The surface this binder covers on its target, a YbaK/EbsC family protein from Anaerococcus, spans helices, strands and loops, and mixes hydrophobic side chains with charged and polar groups. The binder is an 82-residue helical minibinder. All structures and outcomes here are predicted by a model, not measured in an experiment.

Target sequence: MGKIKTNAMRILENNNIDYDEIEYDLGGEFKSAVDAGKKSHVNLDIMYKTIATISKDNDIIIYLLRSYDTIDMKKAAKVAKVKSISILPTKNLKSKVGYQRGETTPLAMKKDYPVIIDDSAKELDKMIVSGGKCGVSLKLKPEDLAKVVNAKFENIRQ

Starting binder: SERKLMIVIMYMLYQMGLVEDEDYDEYEEIAKKNDFKAELEKFEKIVEKFKKENPGKEKEIKFLQEILEIVRELYEKYKAKQ

Folding the sequences together gives this model.
């Protein structure tokens, strides 16, 4: 069985960035991650979700924060220097960003949208983000991700 | 904490395509209220809905039932600390 290589992985490889691929199947990898989370808060703290937003002026802005954190819409708008944001409607996500919901990643988007990573990631050795395909995640250094996608670190969590 | 792990588990299931967009959105709204019992009840409904809508997906159903038991154990541990 050959390994699946997403466009996100190709971007990282083209930039000589080390990453670990994590594929959650119906077996051991998911349960291993759960067991690790029971024993250590570190595994819970390194999984990041990607949220696509749209400003009142139709600017698309991409935010990353821990899967258990809630985005603060006012902080997020302020750091992006827009008046307000809302979640990009699911019907527009694929056409505007290039990913289906649940698979969204800042890597290999259709356009170079601004990316803001919650500053909780700045202290981490590694973070986990979606790999751009269902059940596939990528583990890499936050600084490497930020460099590749031209992201800045800001406090965007409630 | 037990709630953080529950929330992460739900996110992982969502990323695997085992939870629909609408159910995940509803779960996140429930999770904002810090009511672990309500979070567990929502997950139970999600598993039951999956079983009813996908009876031929036996491996997925077995997997979801196993994860549900883990979440129930997390809830009992959480409850014992209250």
């Amino acid at each position: 069985m050959g390994k699946i290589k997403t466009n996100a992985m190709r971007i990282l490889e083209n930039n000589n960035i080390d990453y670990d691929e994590i594929e959650y199947d119906l077996g051991g990898e998911f349960k291993s991650a759960v067991d690790a989370g029971k024993k250590s808060h570190v595994n819970l703290d390194i999984m990041y979700k990607t949220i696509a937003t749209i400003s009142k002026d139709n600017d698309i802005i991409i935010y990353l924060l821990r899967s258990y954190d809630t985005i603060d819409m006012k902080k997020a708008a302020k750091v992006a220097k827009v008046k307000s944001i809302s979640i990009l409607p699911t019907k527009n996500l694929k056409s505007k960003v290039g990913y289906q919901r649940g698979e969204t990643t800042p890597l290999a988007m259709k356009k170079d949208y601004p990316v803001i990573i919650d500053d909780s990631a700045k202290e981490l050795d590694k973070m986990i983000v979606s790999g751009g395909k269902c059940g596939v995640s990528l583990k890499l250094k936050p600084e490497d991700l930020a460099k590749v996608v031209n992201a800045k670190f800001e406090n965007i969590r409630q | 904490s037990e709630r953080k792990l529950m929330i992460v588990i739900m996110y992982m299931l969502y990323q695997m395509g085992l939870v629909e967009d609408e159910d995940y959105d509803e779960y996140e709204e429930i999770a904002k209220k810090n009511d672990f019992k309500a979070e567990l009840e929502k997950f139970e409904k999600i598993v039951e809905k999956f079983k009813k809508e996908n009876p031929g997906k036996e491996k997925e159903i077995k997997f979801l039932q196993e994860i549900l038991e883990i979440v129930r154990e997390l809830y009992e541990k959480y409850k014992a600390k209250q």

Helix 1 of the binder supplies most of the starting contacts. Helix 2 reaches the target's K49 and R101, and helix 4 lies against the target's L26 and F30. Residues belong to the binder unless marked as the target's. Each mutant is made from the best design so far, the incumbent, and its changes are carried forward only if it does better.

Which better describes the Y11F/E60R mutant: a stronger binder than the starting design, or a weaker one?

Prediction: Neither; it binds about equally, so the start remains the incumbent. Without its hydroxyl, the ring at 11 still rests on target K49 and S67, and trades target M47 for Y48. Position 60 stays against target L26 despite its reversed charge. Neither the hydroxyl nor the acid seems essential here.

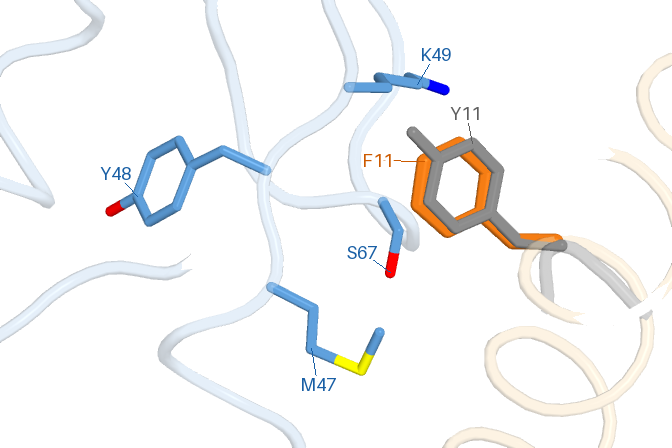
Y11F, with the old side chain in gray, the new one in orange, and target M47, Y48, K49 and S67 in blue. Throughout, dashed lines are the polar contacts of just the one model drawn; a bond that most other predictions lack is treated as absent in the text.

Does K32V/F63L/I67V retain, exceed or fall short of the incumbent's binding?

Prediction: It falls short. V32 hardly reaches target T70, where the lysine lay. On helix 4, L63 still meets target L26 and F30, and V67 still meets target F30, but the smaller side chains may cover this hydrophobic patch less fully.

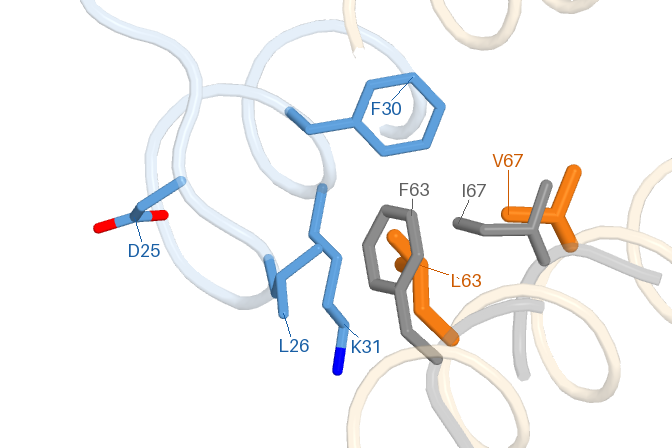
F63L and I67V beside target D25, L26, F30 and K31.

Does Y11D/M12S/Y24R damage the interface?

Prediction: Yes, binding likely suffers. D11 only grazes target K49 and S67, and S12 gives up methionine's packing against target Y24, F30 and M47. Binder position 24 remains peripheral. Short polar side chains in the middle of helix 1 probably leave nonpolar surface uncovered.

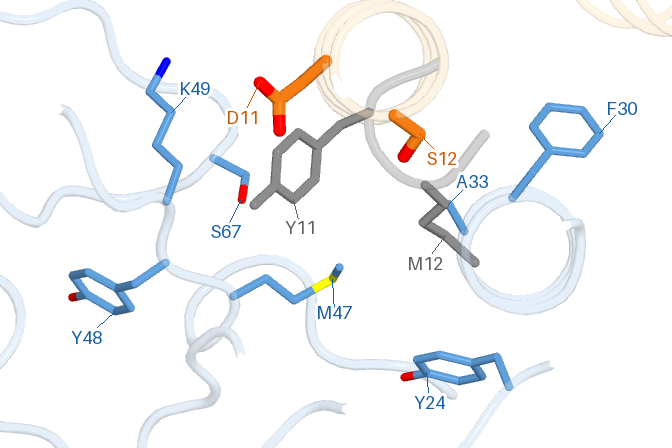
Y11D and M12S with target Y24, F30, M47, K49 and S67.

Is L5V/Y24L/L74Y a stronger binder than the incumbent, or a weaker one?

Prediction: A much weaker one. L5 fits among target V34, G37, K38 and L44, of which valine reaches only the last. L24 makes no lasting contact. Y74 adds a hydrogen bond to the backbone of target K38, apparently too little to offset the lost packing.

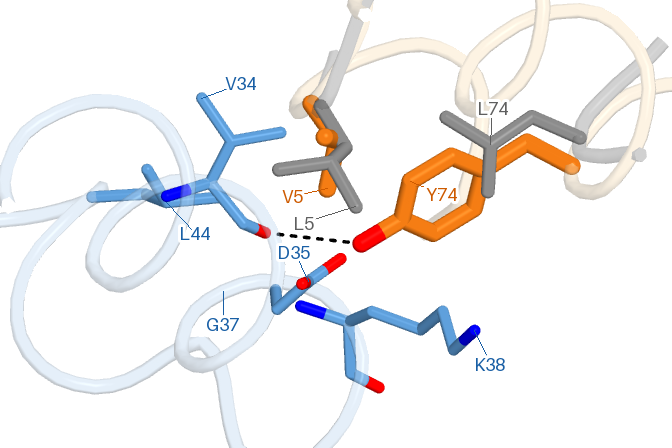
L5V and L74Y near target V34, G37, K38 and L44.

Would L13K/Q15H/Y24F harm the interface?

Prediction: Yes, binding likely suffers badly. In the incumbent, L13 lies on target F30, Q15 bonds backbone to backbone with target G135, and binder Y24 brushes target R101. The mutant cannot be placed reliably, so its contacts are unknown. A charge beside the target's F30 ring is a plausible cost, but no change can be blamed individually.

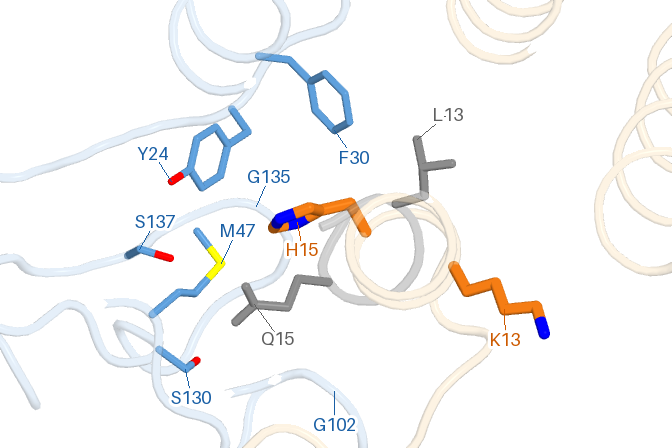
Q15H and L13K laid onto the earlier design's pose, with target Y24, F30, G102, S130, G135 and S137.

Does S1K/L18F/D25E match, surpass or trail the incumbent in binding?

Prediction: It trails. K1 loses the backbone hydrogen bond to target H41, F18 loses a faint touch on target L26, and E25 loses the salt bridge to target R101. Glutamate keeps aspartate's charge, so that bridge may depend on side-chain length too.

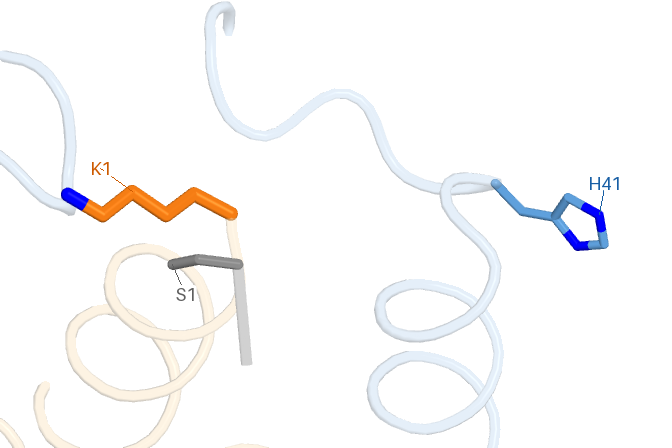
S1K beside target H41.

Can you tell whether Y14M/M16F/E28M damages the interface?

Prediction: Yes, binding is expected to drop sharply. M14 lacks tyrosine's hydrogen bond to target R101. F16 leaves target F30 for target L26 and G135, and M28 swaps a salt bridge with target K49 for packing against target Y68. The new nonpolar contacts seem a poor exchange for polar links to these basic residues.

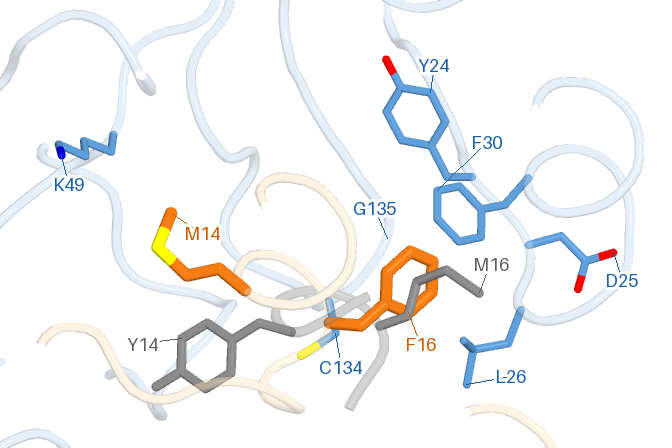
M16F and Y14M with target Y24, D25, L26, F30, K49 and G135.

Which better describes L13Q/F63W/L74A: stronger than the incumbent, or weaker?

Prediction: Weaker. Polar Q13 only skims target F30, and I67 also loses its hold on that ring. W63 keeps phenylalanine's partners, target L26 and F30, while A74 gives up a marginal touch on target K38. Poorer coverage of target F30 is a likely cause.

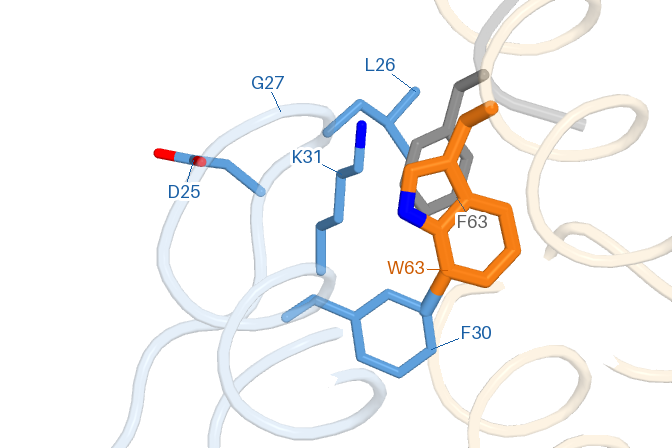
F63W among target L26, G27, F30 and K31.

Does K4F/Q15D retain, exceed or fall short of the incumbent's binding?

Prediction: It falls short. F4 still leans on target Y68 and D15 keeps the backbone bond to target G135, so these contacts do not explain the result. Elsewhere, target R101 switches its salt bridge from binder D25 to E20, and Y14 moves off target G102.

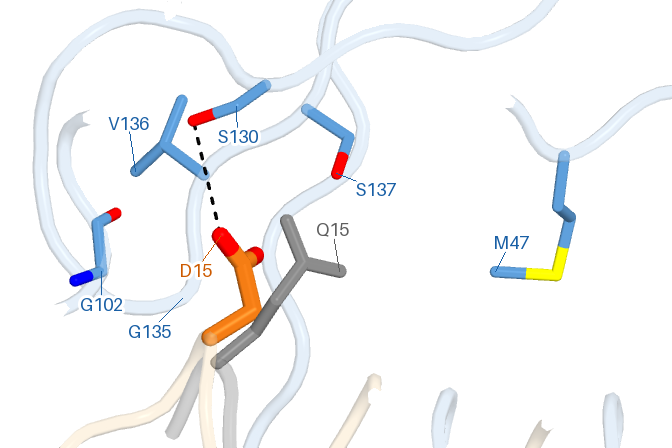
Q15D with target G102, S130, G135, V136 and S137.

Does M12L/Q15H damage the interface?

Prediction: No, it likely benefits binding, and this mutant becomes the incumbent. L12 keeps methionine's partners, target Y24, F30 and M47. H15 preserves the backbone bond to target G135 and now packs against target Y24, S130 and G135. It also hydrogen-bonds to target S137 and to the backbones of target G102 and V136. A rigid ring able to donate and accept hydrogen bonds seems well suited to this polar pocket, though the two changes are not tested apart. The earlier loss with Q15H may therefore reflect its companions.

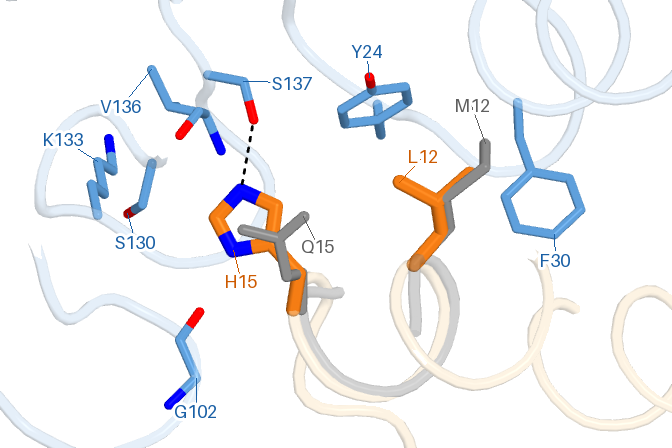
Q15H and M12L with target Y24, F30, G102, S130, V136 and S137.

Is H15M/D25W/E28Q a stronger binder than the new incumbent, or a weaker one?

Prediction: A far weaker one. M15 touches target S130 and keeps its backbone bond, but cannot reproduce the ring's hydrogen bonds. W25 abandons the salt bridge with target R101 to lie on target I51, and Q28 holds target K49 by a hydrogen bond in place of a salt bridge. These polar losses probably add up.

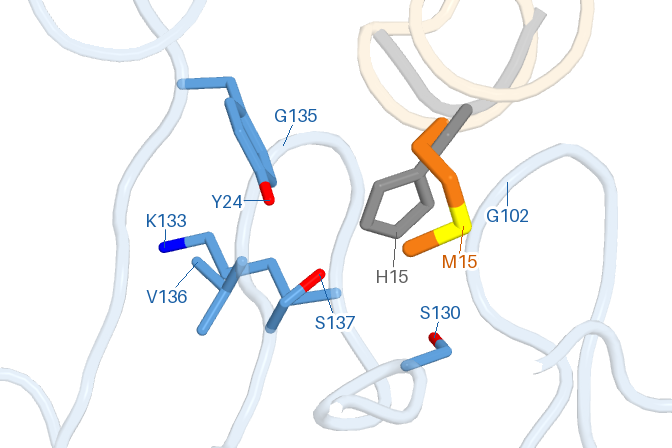
H15M among target Y24, G102, S130, G135, V136 and S137.

Does L12A/M16L/F63L keep, improve on or fall below the incumbent's binding?

Prediction: It falls far below. A12 reaches target F30 but no longer target Y24 or M47, and L16 loses target D25. L63 keeps the same partners with a smaller side chain. Trimming all three probably loosens the hydrophobic center of the interface.

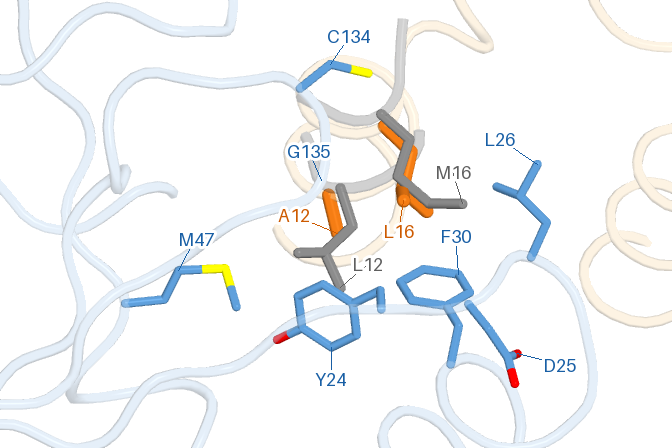
M16L and L12A beside target Y24, D25, F30 and M47.

Would Y14H/E39A/K81E harm the interface?

Prediction: No, binding likely improves, and all three changes pass into the incumbent. H14 stays against target R101, although tyrosine's hydrogen bond to it and contact with target G102 are gone. Positions 39 and 81 have no stable target contact before or after. Elsewhere, K4 gains a salt bridge to target D45 and I9 reaches target F30. Those gains may help, but contacts at the changed positions do not explain the result.

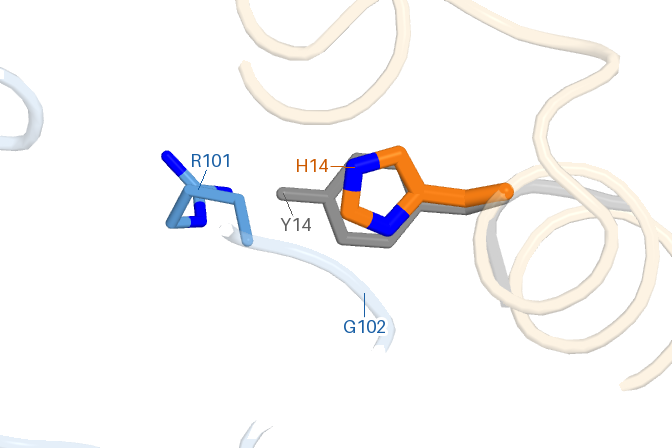
Y14H beside target R101 and G102.

Which better describes L5M/I7L/E28S: stronger than this incumbent, or weaker?

Prediction: Much weaker. M5 keeps target V34 and K38 but loses target G37 and L44. L7 comes away from target Y68, and S28 no longer pairs with target K49. The binder shifts on the target and K4 loses its contacts too, suggesting that the original side chains help seat helix 1.

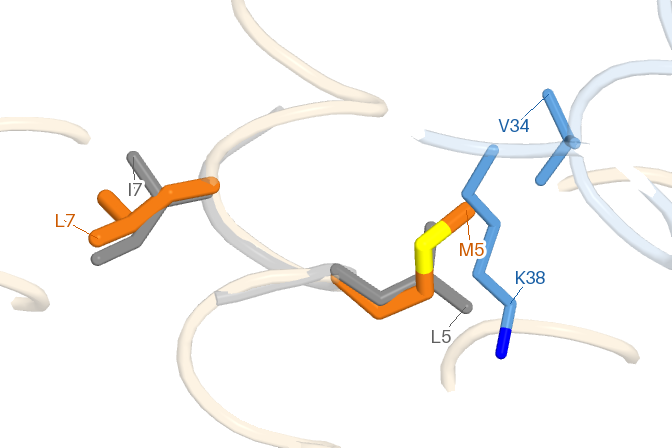
L5M and I7L with target V34 and K38, the old binder laid onto the new pose.

Does L13F/M16F/F63W retain, exceed or fall short of the incumbent's binding?

Prediction: It falls far short. Both new phenylalanines lose target F30, and H15 loses target Y24. W63 adds a hydrogen bond to the backbone of target L26 without rescuing the mutant. The space around target F30 seems to suit aliphatic side chains at 13 and 16 better than bulky rings.

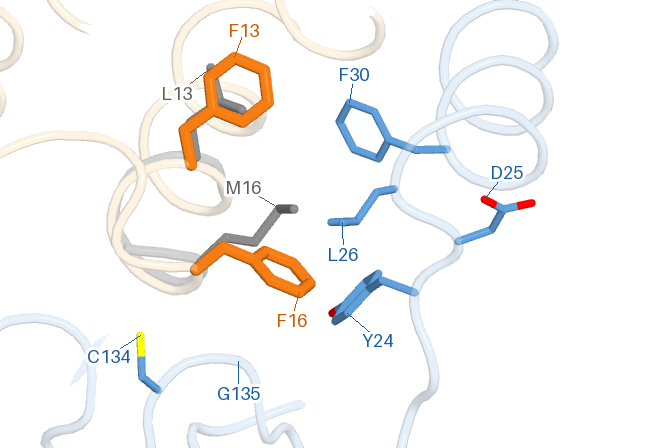
M16F and L13F near target Y24, L26, F30 and G135.

Can you tell whether Y11A/E28D damages the interface?

Prediction: Yes, binding likely suffers. In the incumbent, Y11 lies along target K49 and S67 and hydrogen-bonds to the backbone of target Y48; alanine does none of this. D28 keeps its charge but appears too short to bridge to target K49, which thus loses both binder partners.

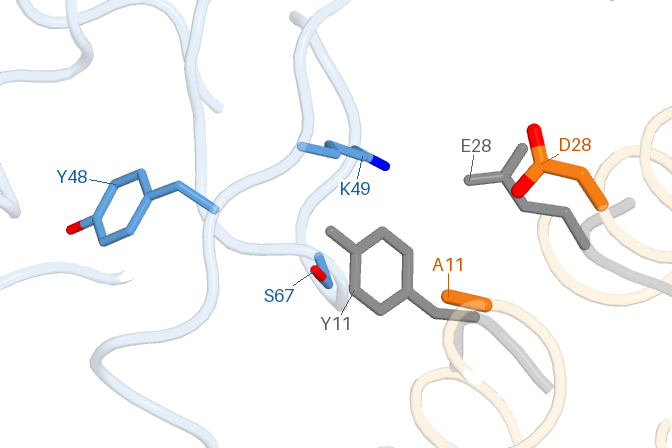
Y11A and E28D with target Y48, K49 and S67.

Is H14F/E73V a stronger binder than the incumbent, or a weaker one?

Prediction: Neither; it binds about as well, and the incumbent stays. F14 rests on target R101 as histidine does and also reaches target G102, while position 73 makes no lasting contact either way. A flat ring against the arginine may matter more than hydrogen bonding.

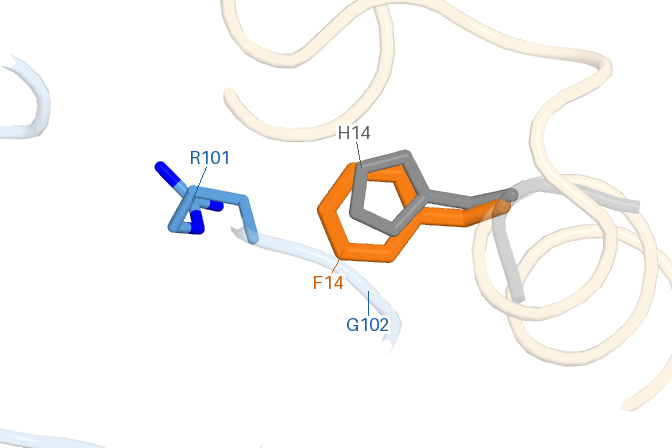
H14F beside target R101 and G102.

Does H14D/H15Q match, surpass or trail the incumbent in binding?

Prediction: It trails by a wide margin. D14 replaces ring packing with a salt bridge to target R101, which loses its bridge to binder D25 and gains one to D21. Q15 keeps the backbone bond to target G135 but lacks histidine's hydrogen bonds to target G102, V136 and S137. This fits a major role for H15, though losing the ring at 14 may also count.

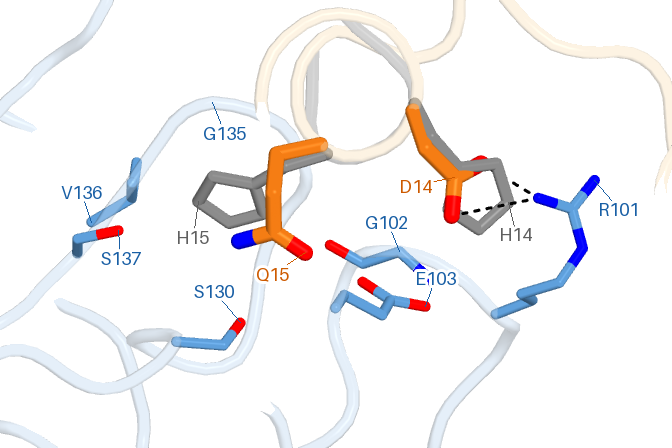
H15Q and H14D with target R101, G102, S130, G135, V136 and S137.

Does S1V/V8I/D21K damage the interface?

Prediction: Yes, binding likely suffers severely. V1 gains contact with target H41, and I8 adds target Y68 while keeping target L44. K21 leaves target R101 for target T90, and binder D25 loses its salt bridge. Repulsion between the new lysine and the target's arginine is plausible, as is crowding at position 8.

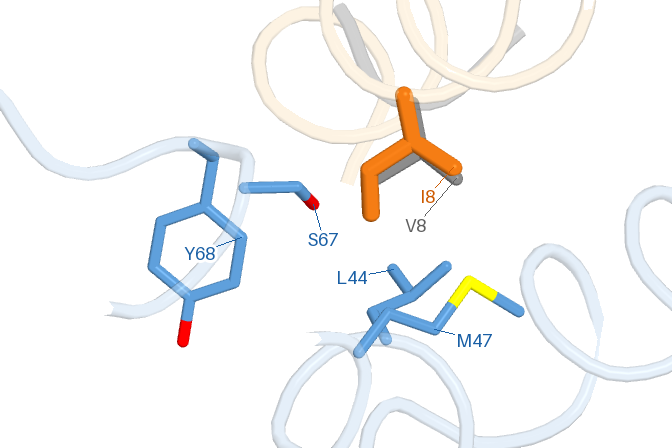
V8I among target L44, M47, S67 and Y68.

The best design overall carries M12L/Y14H/Q15H/E39A/K81E. It is predicted to bind far better than the start, and its interface is modelled with confidence.

Final binder: SERKLMIVIMYLLHHMGLVEDEDYDEYEEIAKKNDFKAALEKFEKIVEKFKKENPGKEKEIKFLQEILEIVRELYEKYKAEQ

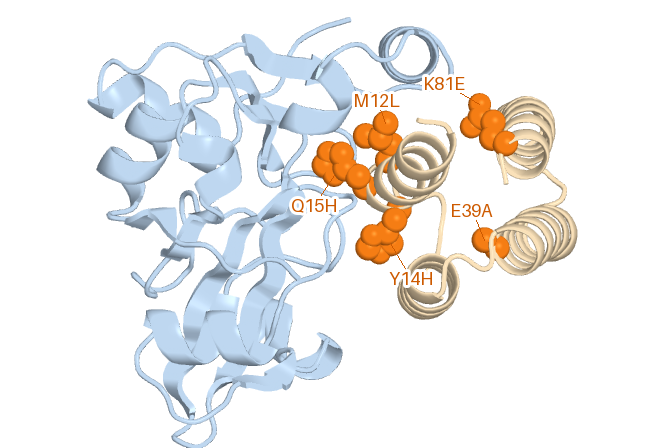
The whole final complex, with the target in pale blue, the binder in pale orange and the side chains that differ from the start as orange spheres.

Because the changes come in groups, what each position needs is an inference. The predictions favor an interface carried by helix 1, with histidine at 15 in the pocket formed by target G102, S130 and G135 to S137. They favor leucine at 5 between target V34 and L44, and sizeable aliphatic side chains at 12, 13 and 16 around target F30, backed by F63 and I67. Aromatic rings suit position 11 beside target K49 and position 14 beside target R101, with some freedom in the choice of ring. On helix 2 they favor acids of the original length: binder D21 and D25 toward target R101, and E28 toward target K49.

The predictions disfavor shrinking positions 5, 11 or 12, placing polar side chains at 13 or phenylalanine at 13 and 16, replacing H15, and neutralizing or reversing the acids that face the target's basic residues.